Designing a minibinder against a cupin barrel protein

The surface this binder covers is a stretch of beta strands and adjoining loops, where acidic side chains lie among aromatic, aliphatic and small polar ones. It belongs to a Cupin 2 conserved barrel domain-containing protein from Bacteroidota.

Target sequence: MNITELHQNDKEVSAVNLFKGELGTSTAIQLKRHGTLKEHATKTPALLLCITGLVSYEDETEKEVVLEPGDFIHIVPAVKHWLYASVPSQLVLLK

Starting binder, 90 residues: SRLVVRVRARKPGFLAEIIQEIAADNLEDELRGWIGKRISLNLLFKDGRPASFSGIVIEVRHPAEFRTVFMVVLDDDGEEIDVAVSPLPQ

Modelled complex:
Amino acid sequence: MNITELHQNDKEVSAVNLFKGELGTSTAIQLKRHGTLKEHATKTPALLLCITGLVSYEDETEKEVVLEPGDFIHIVPAVKHWLYASVPSQLVLLK
Amino acid sequence: SRLVVRVRARKPGFLAEIIQEIAADNLEDELRGWIGKRISLNLLFKDGRPASFSGIVIEVRHPAEFRTVFMVVLDDDGEEIDVAVSPLPQ
């Protein structure tokens, strides 16, 4: 199976459950070119991993990160953040 | 007014940037004024090698909440290159 096959919506942003374990979950996130994930925050620590594409991360603390394939960032609980995809991109969110 | 910005030219496997000043009162308005015009950027890869890039600005995007303003630049080979312009604190 390929992570791109999980998304069936033609939306700019698609999020689907990738895996649900006993203690945590992972979410597959797809952004189309120029797609924007609007302001978001998590209640728990999370890790955002870029699988393919090129994604800009910004948050309310003025942190700015560019994610290339294989890059990841730690998302601090309750910190508001947002994403922009320069090209079609596939990410995984681990909680 | 002068704005200090980080300019990044981006495509998969290619990332080069420079910090420079732009004479403008508003970053988004200035960059939207560049639509249809040819620009040239002299950037650096992470290892310090020079990276020159030029083309026609065809689009400017400012996604909600972003401090960064994004441009799409059409180069001479017909590739659309993402150029991110991020204001830096003064």
């Amino acid at each position: 199976m390929n992570i791109t096959e999980l998304h069936q919506n033609d939306k700019e942003v698609s999020a689907v459950n990738l895996f649900k374990g006993e203690l945590g979950t992972s979410t597959a996130i797809q952004l189309k070119r120029h797609g924007t994930l609007k302001e978001h925050a998590t209640k728990t620590p999370a890790l955002l991993l870029c699988i393919t594409g090129l994604v800009s991360y910004e948050d309310e603390t003025e942190k700015e990160v560019v994610l290339e394939p294989g890059d990841f960032i730690h998302i601090v609980p309750a910190v508001k953040h947002w994403l922009y995809a320069s090209v079609p991109s596939q990410l995984v969110l681990l909680k | 007014s002068r704005l200090v910005v980080r300019v990044r030219a981006r495509k998969p496997g290619f990332l080069a940037e420079i910090i420079q000043e732009i004479a403008a009162d508003n970053l988004e308005d200035e960059l939207r004024g560049w639509i249809g015009k040819r620009i040239s950027l002299n950037l650096l890869f992470k290892d310090g090698r020079p990276a020159s890039f030029s083309g026609i600005v065809i689009e400017v995007r400012h996604p909600a909440e972003f401090r960064t303003v994004f441009m799409v630049v059409l180069d001479d080979d017909g590739e659309e290159i993402d150029v991110a312009v991020s204001p830096l604190p003064q």

All structures and binding changes described here are computed predictions, not measurements. Each mutant is made from, and compared with, the template, meaning the best design so far. Mutations are always in the binder.

1. Phe66, in a binder loop, rests against target Ser56, Glu58, Trp82, Leu83 and Tyr84. What does Phe66Val do? Result: The modelled interface deteriorates sharply, and the binder can no longer be placed reliably. Valine is hydrophobic too, but probably too small to cover the patch that the ring spans.

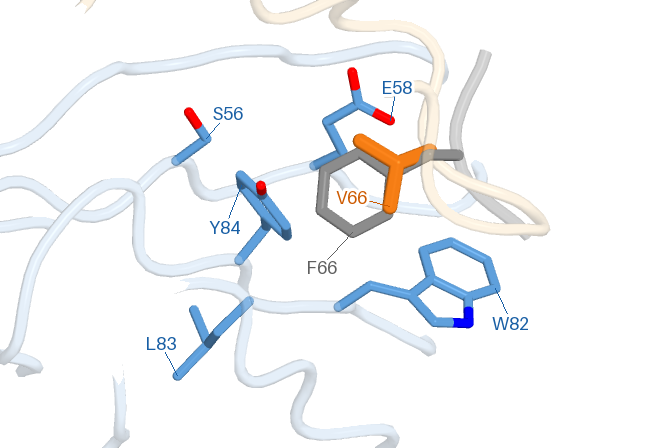
Phe66Val, with the old side chain in gray, the new one in orange, and target Ser56, Glu58, Trp82, Leu83 and Tyr84 in blue. Dashes in these pictures mark polar contacts in a single prediction; some don't hold up in repeat predictions, and the text doesn't count them.

2. Next in that loop, Arg67 forms salt bridges with target Glu58 and Glu64 and hydrogen bonds to the backbone of target Asp59 and Glu62. How does Arg67Ser fare? Result: The mutation is expected to hurt. Serine keeps a backbone hydrogen bond to target Glu58 and also bonds to it through its side chain, but apparently cannot replace arginine's charge and reach.

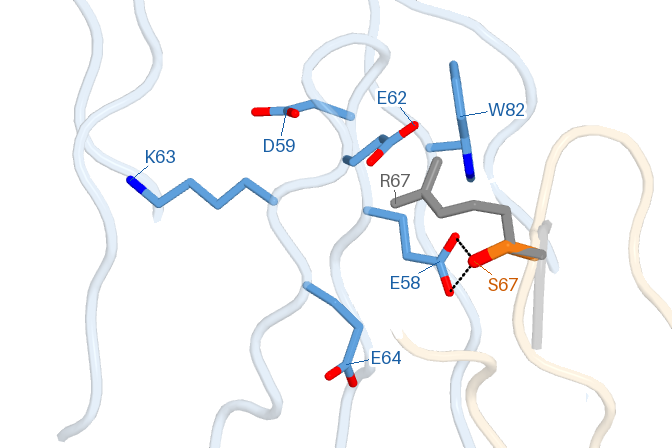
Arg67Ser, with target Glu58, Asp59, Glu62 and Glu64.

3. What if Arg67Thr puts a branched polar residue in place of the same salt-bridging arginine? Result: This mutant is a poorer predicted binder. Like serine, threonine bonds only to target Glu58, which likely leaves the rest of the acidic patch without a partner at this position.

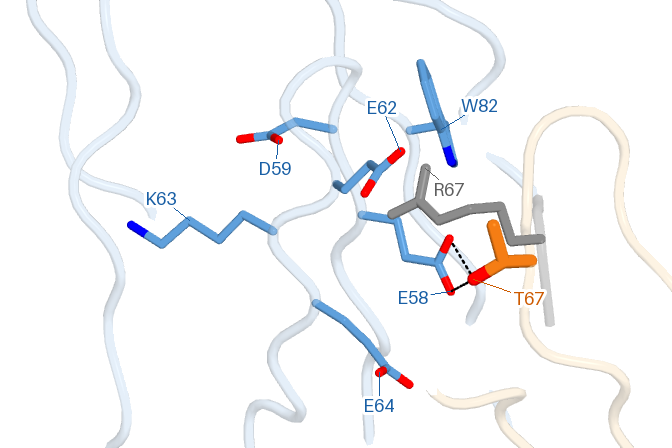
Arg67Thr, with target Glu58, Asp59, Glu62 and Glu64.

4. Arg6, on the binder's first strand, also forms a salt bridge with target Glu64. What follows from Arg6Ser? Result: Predicted binding is about the same, and the template stays. Serine makes no lasting target contact, and binder Arg8 leaves target Val66, so both interactions seem dispensable here.

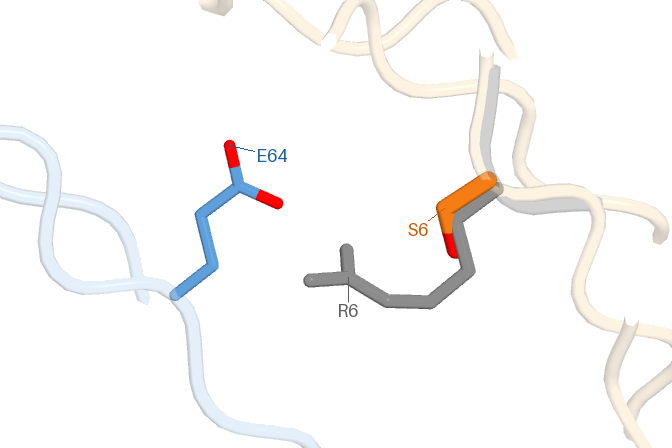
Arg6Ser, with target Glu64.

5. Met71, on the binder's fifth strand, has no consistent contact with the target. Does Met71Val matter? Result: The modelled interface is about as good as before, and the mutation is not kept. Valine does not engage the target either. Target Glu64 trades its salt bridge with binder Arg67 for a hydrogen bond with binder Thr68, perhaps an even exchange.

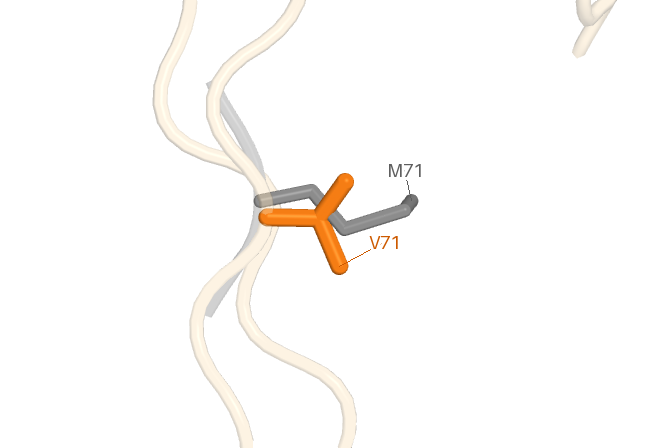
Met71Val, with no target residue near enough to draw.

6. The binder's loop residue Glu65 lies against target Trp82, makes a backbone hydrogen bond to it, and sits near target Glu39. What is the effect of Glu65Ser? Result: It is expected to enhance affinity, and this mutant becomes the template. Serine keeps the Trp82 contacts and hydrogen bonds to target Glu39, probably turning repulsion between like charges into attraction. Elsewhere, binder Arg67 settles against target Glu58, while binder Arg6 loses its salt bridge.

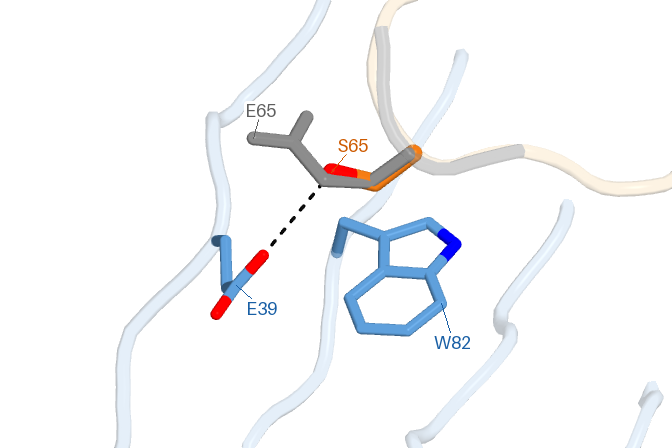
Glu65Ser, with target Glu39 and Trp82.

7. With Ser65 in the binder, Arg67 still pairs with target Glu58 and Glu64. How does Arg67Thr do in this setting? Result: The modelled interface deteriorates. Threonine again bonds only to target Glu58. Binder Arg6 regains its salt bridge with target Glu64, evidently without making up the loss.

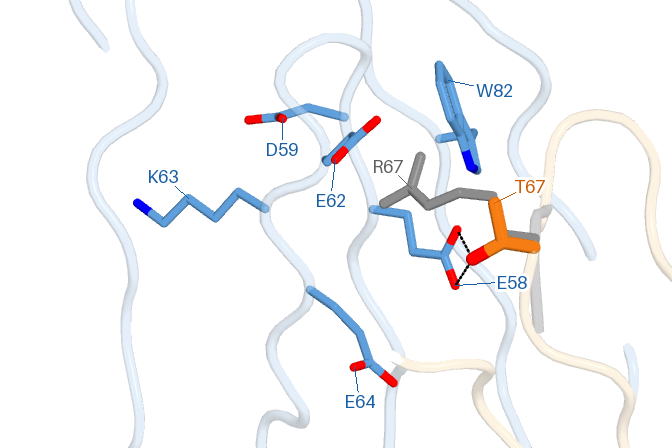
Arg67Thr, with target Glu58, Asp59, Glu62 and Glu64.

8. Arg67Lys exchanges one positive side chain for another among those same target glutamates. Are the two interchangeable? Result: Lysine is expected to reduce affinity. It forms a salt bridge with target Glu62 in place of those with Glu58 and Glu64, and the bonds to the backbone of target Asp59 and Glu62 disappear. Charge alone seems insufficient, perhaps because arginine's flat guanidinium group can bond in more directions at once.

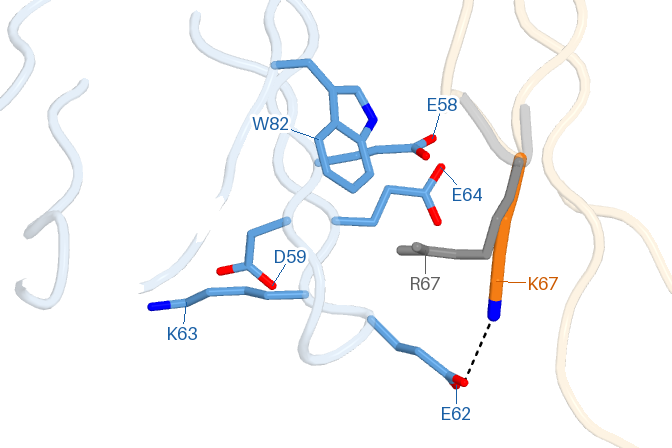
Arg67Lys, with target Glu58, Asp59, Glu62 and Glu64.

9. Phe70, on the binder's fifth strand, leans on target Ser56 and Tyr84. What happens with Phe70Asp? Result: The mutant is a far poorer predicted binder, with no dependable binding arrangement. Losing the ring and bringing a negative charge to an already acidic surface may both contribute.

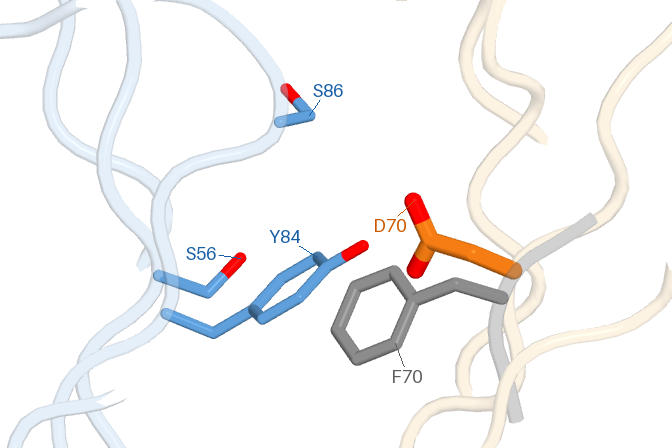
Phe70Asp, with target Ser56, Tyr84 and Ser86.

10. And Phe70Leu, which replaces the ring beside target Ser56 and Tyr84 with an aliphatic side chain? Result: It is expected to hurt greatly, and the binder's position is again uncertain. Since leucine is uncharged and hydrophobic, this site probably depends on the size and flat shape of the ring.

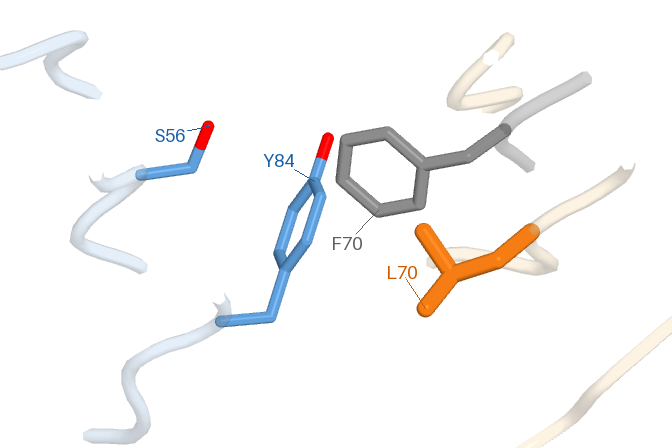
Phe70Leu, with target Ser56 and Tyr84.

11. Binder Ser65 hydrogen bonds to target Glu39 and holds target Trp82 through packing and a backbone bond. What does Ser65Gly change? Result: The modelled interface deteriorates. Glycine only grazes Trp82, and the bond to Glu39 is gone. Besides lacking the hydroxyl, glycine may loosen the loop that carries binder Phe66 and Arg67.

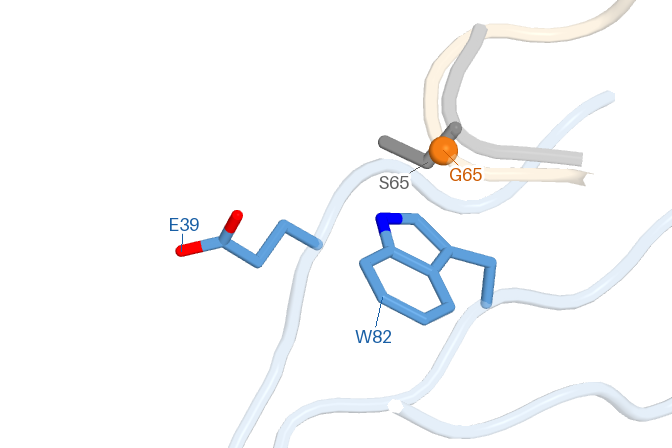
Ser65Gly, with target Glu39 and Trp82.

12. Pro63, in the same binder loop, sits against target Tyr84. How does Pro63Ile compare? Result: It is expected to reduce affinity greatly. Isoleucine touches target Thr36 as well as Tyr84, but among other shifts binder Arg61 leaves target Tyr84 and binder Arg67 loses its salt bridge with target Glu64. The contacts do not readily explain so large a loss; proline's rigidity may set the loop's shape.

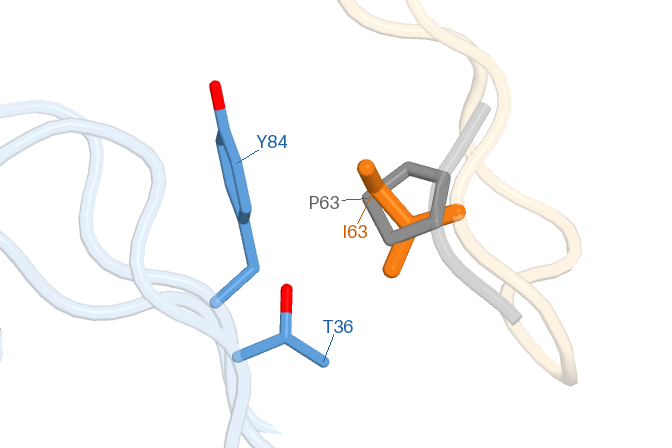
Pro63Ile, with target Thr36 and Tyr84.

13. Arg67Glu reverses the charge of the residue that pairs with target Glu58 and Glu64. What is the outcome? Result: This is a far poorer predicted binder. The backbone bond to target Glu58 survives, but the new carboxylate lies near target Glu62. Repulsion would explain why glutamate costs more than serine, threonine or lysine.

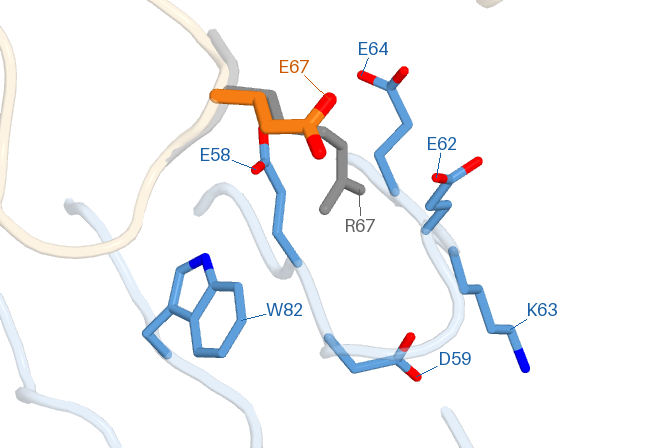
Arg67Glu, with target Glu58, Asp59, Glu62 and Glu64.

14. Ala9, on the binder's first strand, makes no lasting contact with the target. Does Ala9Val matter? Result: The modelled interface improves, and Val9 joins Ser65 in the template. Valine has no stable target contact either, but binder Leu15 now meets target Leu54 and Glu68, and binder Glu80 gains a backbone hydrogen bond to target Arg33. Binder Phe70 leaves target Ser56. The benefit is presumably indirect, perhaps through altered packing within the binder.

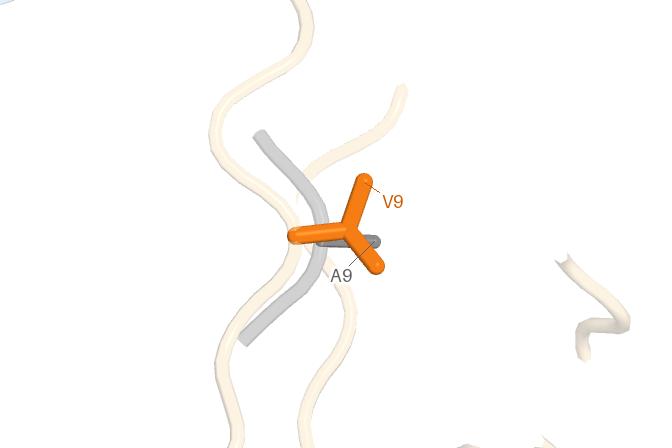
Ala9Val, with no target residue near enough to draw.

15. Arg61, on the binder's fourth strand, lies against target His34. What does Arg61Lys do? Result: Little change in affinity is expected, and the template keeps arginine. Lysine touches target His34 and Tyr84, and binder Phe70 returns to target Ser56. Either long side chain seems able to supply the packing here.

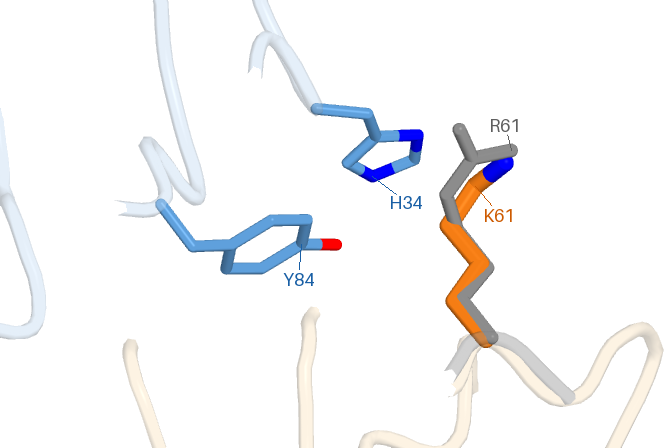
Arg61Lys, with target His34 and Tyr84.

16. Glu80, on the binder's sixth strand, holds target Arg33 by a salt bridge and a backbone hydrogen bond. How does Glu80Tyr fare? Result: It is expected to hurt. Tyrosine hardly meets Arg33, while binder Pro12 and Leu15 lose contact with target Val87 and Leu54, respectively. Either the lost charge pairing or these wider shifts could be responsible.

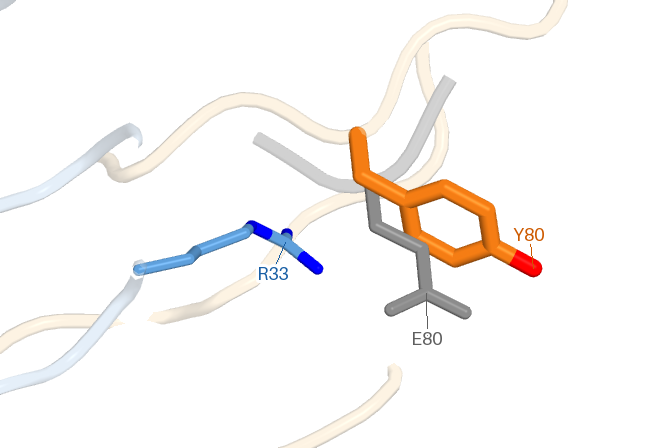
Glu80Tyr, with target Arg33.

17. What if Glu80Asp shortens this partner of target Arg33 while keeping it acidic? Result: Predicted binding holds about level, and the template is unchanged. Aspartate also makes only glancing contact with Arg33, so the salt bridge looks dispensable. Tyrosine's cost may instead come from its bulk, the packing lost elsewhere, or the absence of a nearby negative charge.

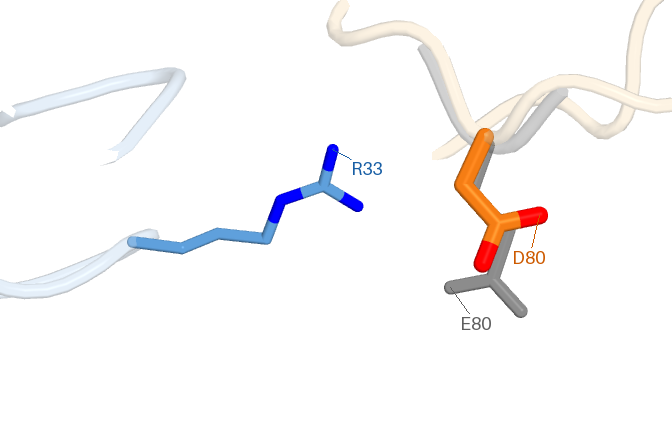
Glu80Asp, with target Arg33.

18. The binder's loop residue Arg10 hydrogen bonds to target Ser56 and rests on target Val66. What comes of Arg10Leu? Result: The mutant is a better predicted binder and becomes the template. Leucine gives up the hydrogen bond and lies against target Val66 and Ser86, and binder Arg8 and Leu15 also close in on Val66. This nonpolar packing probably outweighs the contacts lost, including that of binder Leu15 with target Leu54.

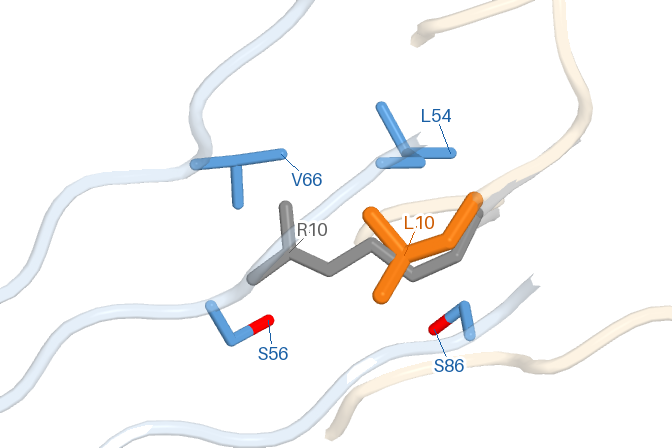
Arg10Leu, with target Leu54, Ser56, Val66 and Ser86.

The best design of the series is Ala9Val/Arg10Leu/Glu65Ser, a far better predicted binder than the start, with a confidently modelled interface.

Final sequence: SRLVVRVRVLKPGFLAEIIQEIAADNLEDELRGWIGKRISLNLLFKDGRPASFSGIVIEVRHPASFRTVFMVVLDDDGEEIDVAVSPLPQ

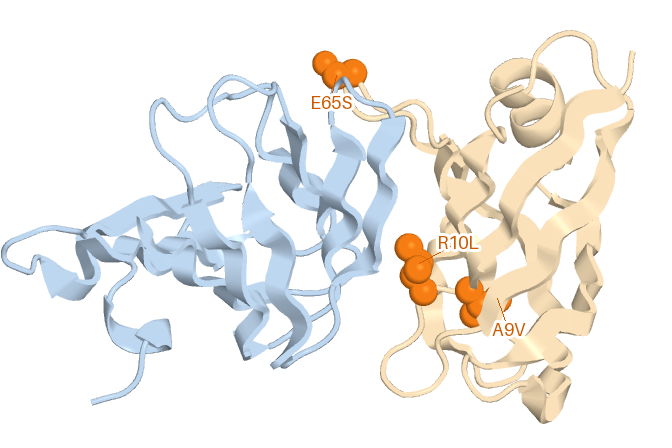
The whole final complex, with the target in pale blue, the binder in pale orange, and side chains that differ from the start as orange spheres.

For this target, the predictions favor an interface carried by the binder loop around positions 63 to 67 and the strand after it. They favor phenylalanine at binder positions 66 and 70, against the patch around target Tyr84, and arginine at 67, reaching target Glu58 and Glu64. Proline is preferred at binder position 63, and serine at 65, where it can bond to target Glu39. Leucine at binder position 10 adds packing on target Val66, and valine at 9 appears to help indirectly. Binder positions 6, 61 and 71 tolerate the mutations tried, and 80 accepts either acidic residue.

The predictions argue against smaller, nonaromatic side chains at binder positions 66 and 70, isoleucine at 63, glycine at 65 and tyrosine at 80. They also disfavor every replacement tried for binder Arg67, even lysine, and a negative charge at 65 or 67, where it faces the target's own glutamates.